# Side-chain substitutions in a nanobody designed against a winged helix-turn-helix regulator

The starting design was a nanobody (VHH) of 126 residues, modelled against a winged helix-turn-helix transcriptional regulator from Bacillota, of which the sequence shown may be a single domain. Every structure and outcome described here was predicted by computation, and binding was never measured. Residues are numbered sequentially along each chain, not by an antibody scheme.

Target sequence: MNCQTNLKLPLKELSHNGVMNKAKTLDEKLLDLLKEDGNQSAAGLAEIVGSSQRTVQRALRRLMDEGKIEHVGSNRFGHYVIK

Starting design: QVQLQESGGGLVQAGGSLRLSCAASGSISYIYRAGWYRQAPGKEREFVAGIRFTGRTGYADSVKGRFTISRDNAKNTVYLQMNSLKPEDTAVYYCAVADLLYGSGFDFSESGFNYWGQGTQVTVSS

Backbone model:
Amino acid sequence: MNCQTNLKLPLKELSHNGVMNKAKTLDEKLLDLLKEDGNQSAAGLAEIVGSSQRTVQRALRRLMDEGKIEHVGSNRFGHYVIK
Amino acid sequence: QVQLQESGGGLVQAGGSLRLSCAASGSISYIYRAGWYRQAPGKEREFVAGIRFTGRTGYADSVKGRFTISRDNAKNTVYLQMNSLKPEDTAVYYCAVADLLYGSGFDFSESGFNYWGQGTQVTVSS
């Protein structure tokens, strides 16, 4: 199954590289970005996701209120972690 | 639909340099990760270099210190600067990108990339 191809994962991982992939929501995109690097500003995230800073700030607050992320450390030097 | 177009391949003498480019066109939202892979005749495709949206890079041991991956977000283009080329670097080089809108995974495994280029031949003569 996995000898000379780039297939190292189960078949469902292979199916996600087709054109039928479901587009991610803003919250899903933010979670993915923060999982890779939690030390990002709302302004930087807004540039990446193509939304206003205000929209990203509201989404981050919503995610914190829902318990999906947490801001850890000081106000100035803290970062987000996925819960 | 997204298409990747590699360019900059060709024939070069050992010790020379080449710069590969990979331009993404179509409905790409944001290049979240990009990478270069290569495959020589009779060998498995292998990772060469990768770059994350953070700017953090990774390289295969065989190319460290000689190759540099970079990107230009404004142009949706990924580059591979290849210096001090050796005959062992001869291969077809493939560009791969992960789009934030649809992508999954966080490493440079091949399954983490949504789109792949057709490949560009690099031949290093002695």

All three binding loops met the target. In CDR1, Tyr30 lay against the target's Ile48, while Tyr32 contacted its Leu33 and hydrogen-bonded to Glu36 and the backbone of Asp32. In CDR2, Arg52 formed a salt bridge with that same glutamate, Phe53 rested on the target's Leu33, Glu36, Gln40 and Ile48, and Thr54 met its Asp37. CDR3 ran along target residues 22 to 24, making backbone hydrogen bonds to Lys24, and also reached Lys29, Leu33 and Lys35. Each mutant was compared with the parent sequence, meaning the best design up to that point.

## 1. Leucine in place of Phe53

With leucine in place of Phe53 in CDR2, the mutant underperformed in silico and was discarded. The phenyl ring had spanned the target's Leu33, Glu36, Gln40 and Ile48, whereas the mutant could not be placed with confidence. Leucine is also hydrophobic, but probably lacked the broad, flat face needed to cover this patch.

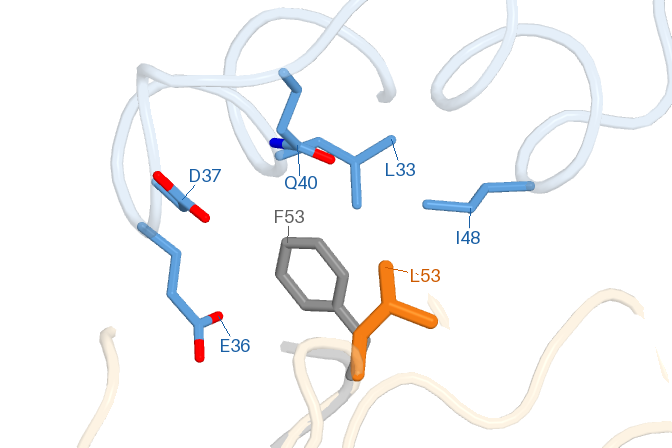
Leucine in place of Phe53, overlaid on the parent pose near target Leu33, Glu36, Gln40 and Ile48, with the old side chain gray, the new one orange and target residues blue. Each close-up shows one of several predicted models, with close polar atoms joined by dashes; the discussion ignores those that don't recur across predictions.

## 2. Glycine in place of Ser111

Glycine in place of Ser111 in CDR3 was inferior by the score, and serine was retained. The serine had made no lasting contact with the target, and the mutant had no reliable pose, so contacts did not explain the result. Glycine's backbone freedom may have loosened the long loop.

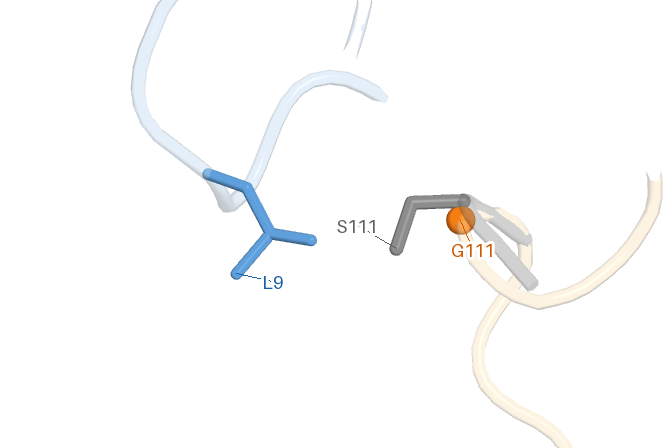
Glycine in place of Ser111, overlaid on the parent pose, with target Leu9.

## 3. Arginine in place of Tyr30

The mutant carrying arginine in place of Tyr30 underperformed in silico and was set aside. This CDR1 ring had lain against Ile48, on a helix of the target; with arginine, the binder's position became uncertain. A flexible, charged side chain was presumably a poor partner for the nonpolar isoleucine.

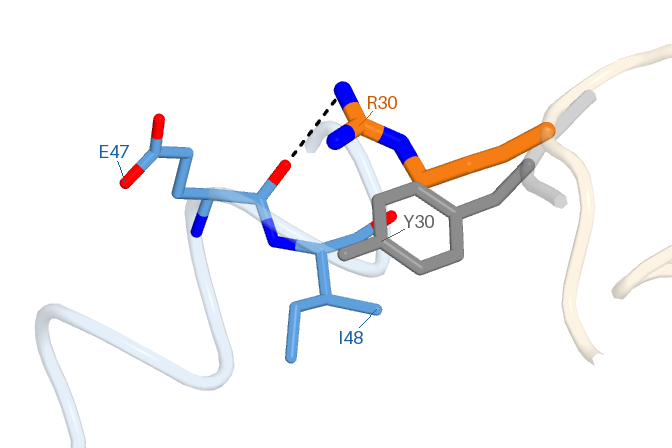
Arginine in place of Tyr30, with target Glu47 and Ile48.

## 4. Arginine in place of Tyr102

Arginine in place of Tyr102 in CDR3 proved inferior by the score and was not kept. The tyrosine had covered Lys22 and Ala23 in a target loop, and no dependable pose emerged without it. Loss of the ring's packing surface was a likely cause, perhaps compounded by positive charge near the target's lysines.

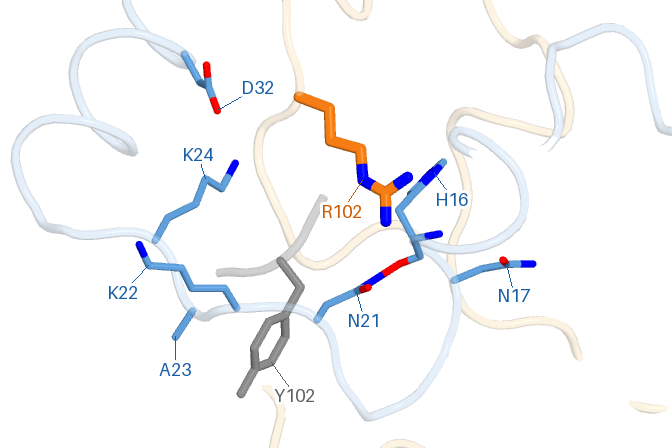
Arginine in place of Tyr102, overlaid on the parent pose, with target residues including Lys22, Ala23 and Lys24.

## 5. Tyrosine in place of Phe113

Tyrosine in place of Phe113 scored about level with the parent sequence, which was retained. The phenylalanine, late in CDR3, had no persistent target contact, and the tyrosine only grazed the target's Leu11 in a shifted pose. The added hydroxyl apparently had little to do at this peripheral position.

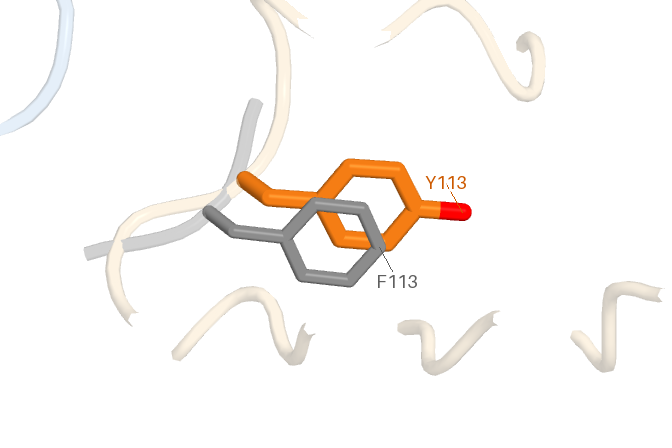
Tyrosine in place of Phe113, with no target residue close enough to be drawn.

## 6. Lysine in place of Leu101 and histidine in place of Asn114

A double CDR3 mutant, with lysine in place of Leu101 and histidine in place of Asn114, outperformed the parent sequence in silico by a wide margin and replaced it. Like the leucine, Lys101 lay against the target's Ala23 and made a backbone-to-backbone hydrogen bond with its Lys24. His114 brushed the target's Asn17 and Asn21, where the asparagine had made no steady contact. The pose shifted, and the binder's Leu100 lost its backbone hydrogen bond to target Lys24. These modest changes did not account for so large a gain, and neither substitution could be credited alone.

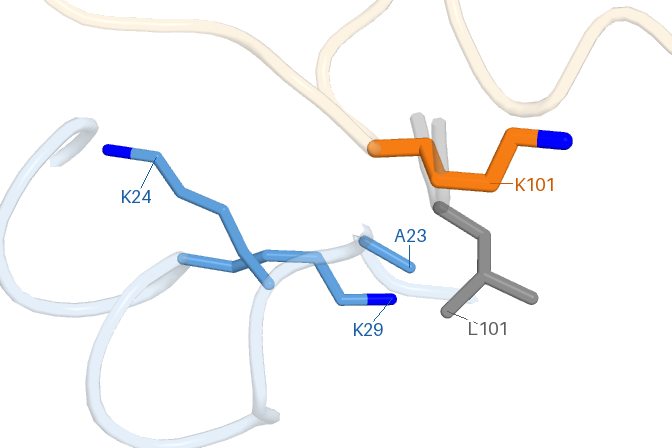
Lysine in place of Leu101, with target Ala23, Lys24 and Lys29.

## 7. Phenylalanine in place of Tyr30

Phenylalanine in place of Tyr30 left the score essentially unchanged, and tyrosine stayed. Either ring rested on the target's Ile48. The pose moved, giving the binder's Tyr32 a hydrogen bond to target Glu36 and bringing its Arg52 against that residue, without net benefit. Together with the arginine mutant, this suggested that the ring mattered at position 30 and the hydroxyl was dispensable.

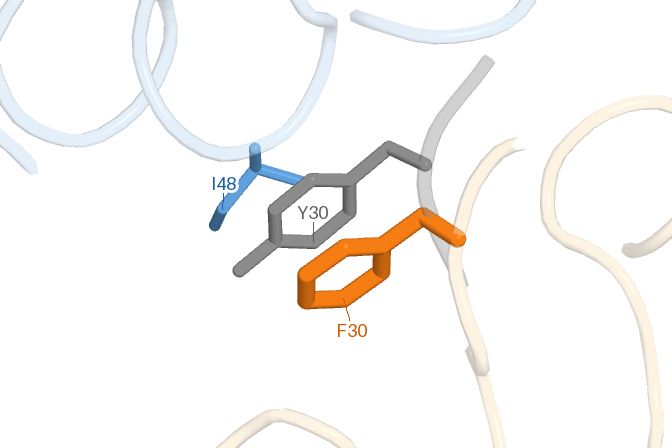
Phenylalanine in place of Tyr30, with target Ile48.

## 8. Glutamine in place of Phe53 and of Tyr102

Glutamine in place of both Phe53 and Tyr102 gave a mutant far inferior by the score, which was dropped. In the parent sequence, the first ring covered the target's Leu33, Glu36, Gln40 and Ile48, and the second its Asn21, Lys22 and Ala23. The mutant had no trustworthy pose. Exchanging two broad packing surfaces for flexible polar chains probably removed support from both loops, although their shares could not be separated.

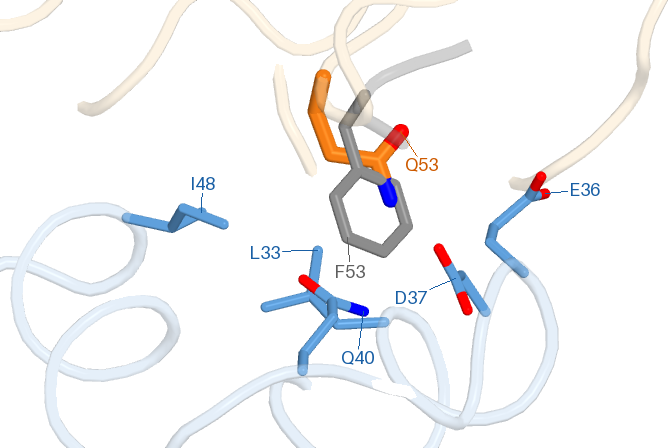
Glutamine in place of Phe53, with target Leu33, Glu36, Asp37, Gln40 and Ile48.

## 9. Valine in place of Arg52

With valine in place of Arg52 in CDR2, the design underperformed severely in silico, so arginine remained. In this parent sequence the arginine only skimmed the target's Glu36, and valine packed against it. The pose changed, however: the binder's Arg56 formed a salt bridge with Glu36 and its Phe106 met target Asp32, but Tyr32 of CDR1 lost its hold on target Leu33 and the Asp32 backbone. The new contacts apparently could not compensate for displacing that tyrosine.

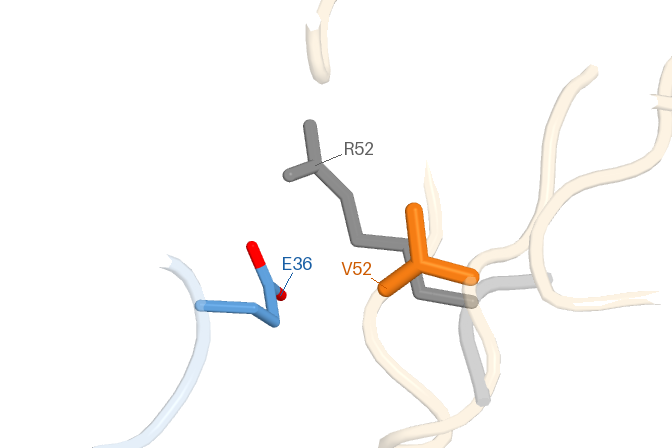
Valine in place of Arg52, with target Glu36.

## 10. Tryptophan in place of Arg56

Tryptophan in place of Arg56, also in CDR2, was inferior by the score and was not adopted. Arginine had donated a hydrogen bond to the backbone of the target's Glu36, whereas the indole found no stable contact. In the altered pose, the binder's Tyr102 packed against and hydrogen-bonded to target Glu13. A long, positively charged donor seemed better suited than a bulky ring to the acidic region around Glu36.

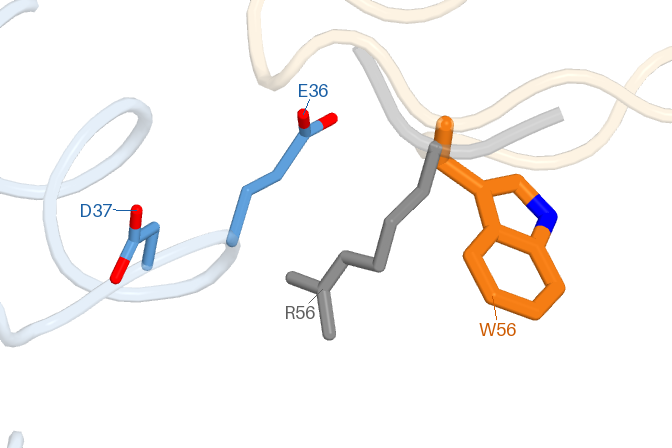
Tryptophan in place of Arg56, with target Glu36 and Asp37.

## 11. Leucine in place of Ser104

The mutant with leucine in place of Ser104 in CDR3 underperformed in silico by a large margin and was rejected. Serine had lightly touched the target's Lys24 and Asp32, but leucine made no consistent contact. The binder shifted, its Tyr32 gaining a hydrogen bond to target Glu36 and its Arg52 packing there. A larger, nonpolar side chain may have fitted poorly between the two charged target residues.

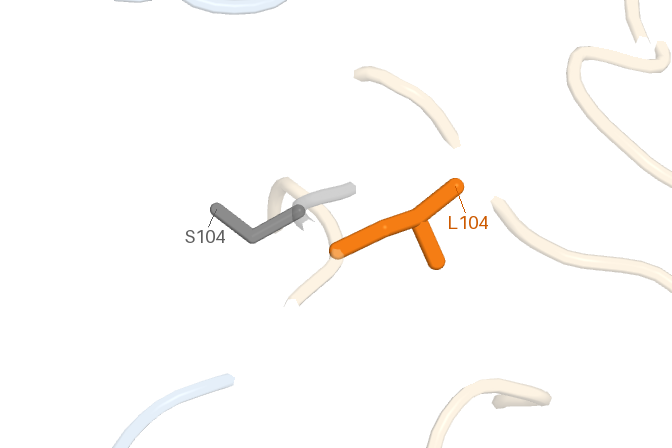
Leucine in place of Ser104, with the earlier binder overlaid on the new pose and no target residue close enough to be drawn.

## 12. Tyrosine in place of Ser104

Tyrosine in place of Ser104 was far inferior by the score, leaving serine in the parent sequence. The ring did rest on the target's Asp32, replacing the serine's glancing contacts, but the pose moved as well. Since both an aliphatic and an aromatic replacement had fared badly, the position probably required a small residue.

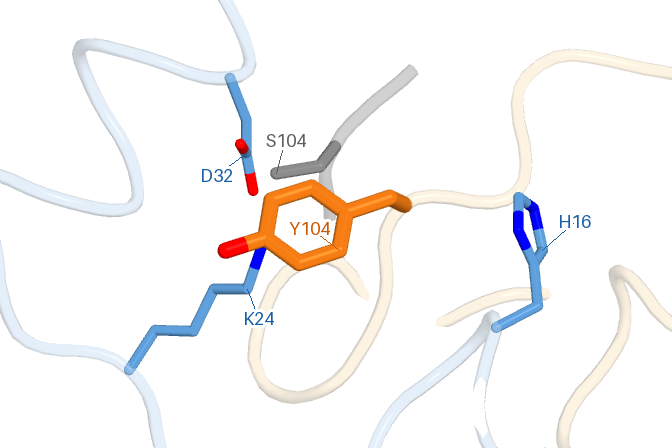
Tyrosine in place of Ser104, with target His16, Lys24 and Asp32.

## 13. Tyrosine in place of Phe53

With tyrosine in place of Phe53, the mutant outperformed the parent sequence in silico and succeeded it. The ring still lay on the target's Leu33, Glu36 and Ile48, and the residue now hydrogen-bonded to Gln40 and the Leu33 backbone. As the pose adjusted, the binder's Tyr32 gained a hydrogen bond to target Glu36 and its Thr54 packed against that glutamate. Tyrosine appeared to suit this mixed surface because it kept the aromatic face that leucine and glutamine lacked, while adding a hydroxyl for the polar groups nearby.

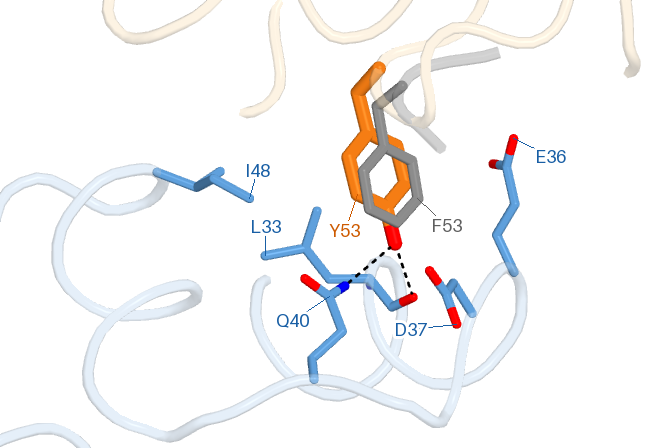
Tyrosine in place of Phe53, with target Leu33, Glu36, Asp37, Gln40 and Ile48.

## 14. Serine in place of Thr54

Serine in place of Thr54 in CDR2 underperformed in silico, and threonine was kept. Both residues lay against the target's Glu36, and serine added a hydrogen bond to it. Yet the glutamate lost its hydrogen bond with the binder's Tyr32 and its salt bridge with Arg52. The serine may have competed for the carboxylate, at the expense of more valuable partners.

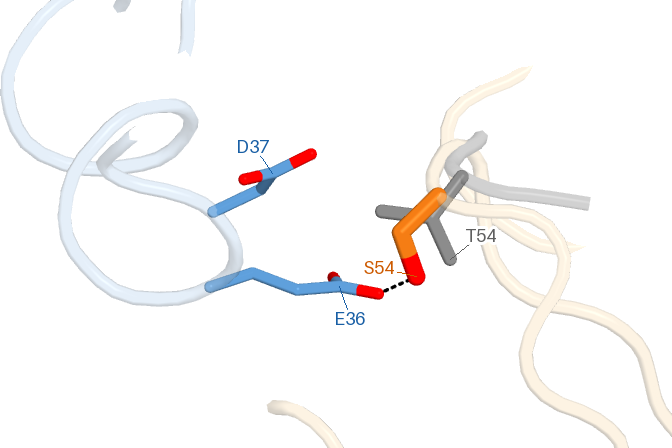
Serine in place of Thr54, with target Glu36 and Asp37.

## 15. Proline in place of Gly103

Proline in place of Gly103 in CDR3 was superior by the score and was carried forward. Glycine had made only marginal contact with the target's Lys24 and Asp32, whereas the proline ring sat against Lys24. The binder's Leu100 regained its backbone hydrogen bond to that lysine and Phe106 packed on target Asp32, although Thr54 lost its packing on target Glu36. By restricting the backbone, proline plausibly held CDR3 in a shape that matched the target loop.

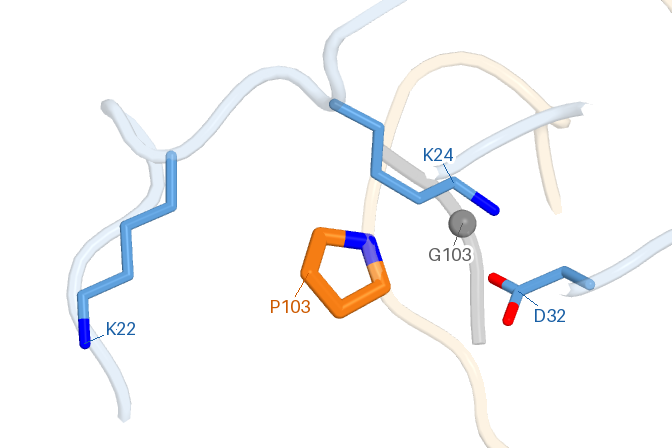
Proline in place of Gly103, with target Lys22, Lys24 and Asp32.

## 16. Valine in place of Leu100 and leucine in place of Phe113

Combining valine in place of Leu100 with leucine in place of Phe113 produced a mutant that underperformed heavily in silico and was abandoned. Leu100 had reached the target's Lys29 and Leu33 while its backbone bonded to Lys24; Phe113 had no regular target contact. No pose could be assigned with confidence. The shorter valine may have fallen short of the target helix, or the lost ring may have supported CDR3, but the paired substitutions left this unresolved.

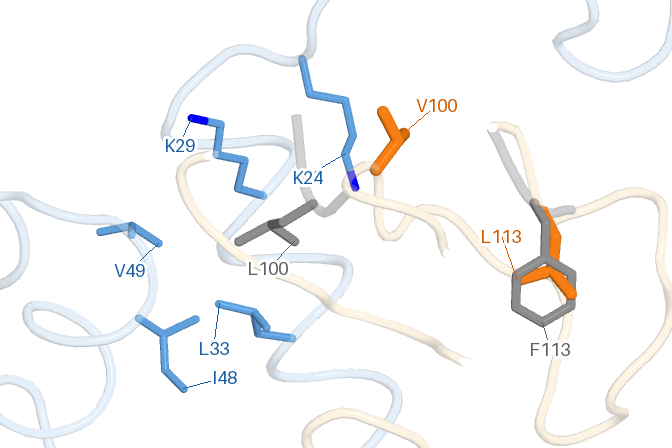
Valine in place of Leu100 and leucine in place of Phe113, overlaid on the parent pose, with target residues including Lys24, Lys29 and Leu33.

## 17. Glutamate in place of Tyr102

Glutamate in place of Tyr102 was markedly inferior by the score, and the parent sequence stood. Packing on the target's Met20, Lys22 and Ala23 gave way to a backbone hydrogen bond with its Lys24. In the displaced pose, the binder's Arg33 formed a salt bridge with target Glu36 and Tyr53 packed on target Gln40. The binder's Tyr32 lay against Glu36 but lost both hydrogen bonds and its contact with target Leu33. As neither charge had served at position 102, the missing ring was the likeliest explanation.

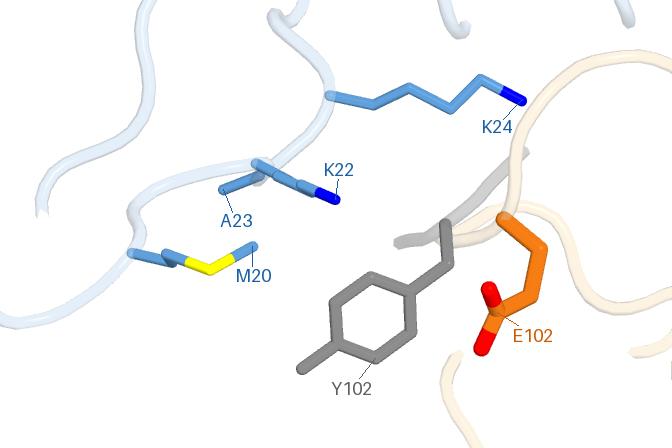
Glutamate in place of Tyr102, with target Met20, Lys22, Ala23 and Lys24.

## The resulting design

The best design was mutant 15, which carried tyrosine in place of Phe53, lysine in place of Leu101, proline in place of Gly103 and histidine in place of Asn114. It was far superior to the starting design by the score, and its interface was predicted with confidence.

Final sequence: QVQLQESGGGLVQAGGSLRLSCAASGSISYIYRAGWYRQAPGKEREFVAGIRYTGRTGYADSVKGRFTISRDNAKNTVYLQMNSLKPEDTAVYYCAVADLKYPSGFDFSESGFHYWGQGTQVTVSS

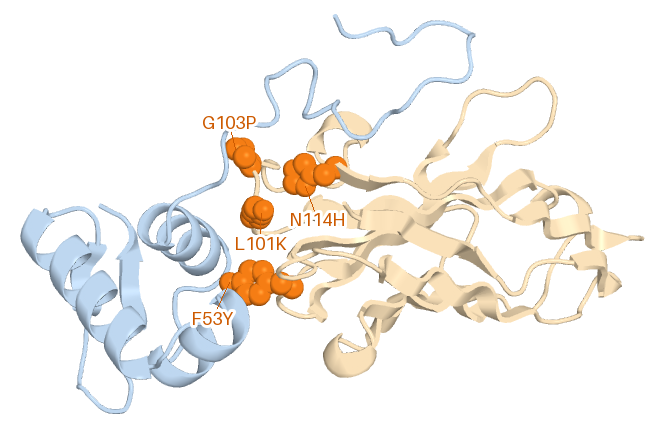
The whole final complex, with the target pale blue, the binder pale orange and side chains that differ from the start shown as orange spheres.

## What the predictions favored

On the target's helices, the predictions favored aromatic residues: either ring tested at binder position 30 against Ile48, and tyrosine at 53, covering Leu33 while bonding to its backbone and to Gln40. The target's Glu36 was best served by the binder's Tyr32 and Arg52, with threonine at 54 and arginine at 56 alongside. Leu100 and Phe106 completed the helical contacts, although neither was varied alone.

Along the target loop from Met20 to Lys24, the preferred binder offered backbone hydrogen bonds from positions 100 and 101, a ring at 102, proline at 103 and a small residue at 104. Lys101 and His114 were supported only as a pair. Serine was preferred to glycine at 111, where it finally lay against the target's His16.

The substitutions to avoid were those that removed the rings at 30, 53 or 102, added bulk at 104 or replaced the CDR2 arginines with nonpolar residues. New contacts were no guarantee of better predicted binding, particularly when they came at the cost of those made by the binder's Tyr32.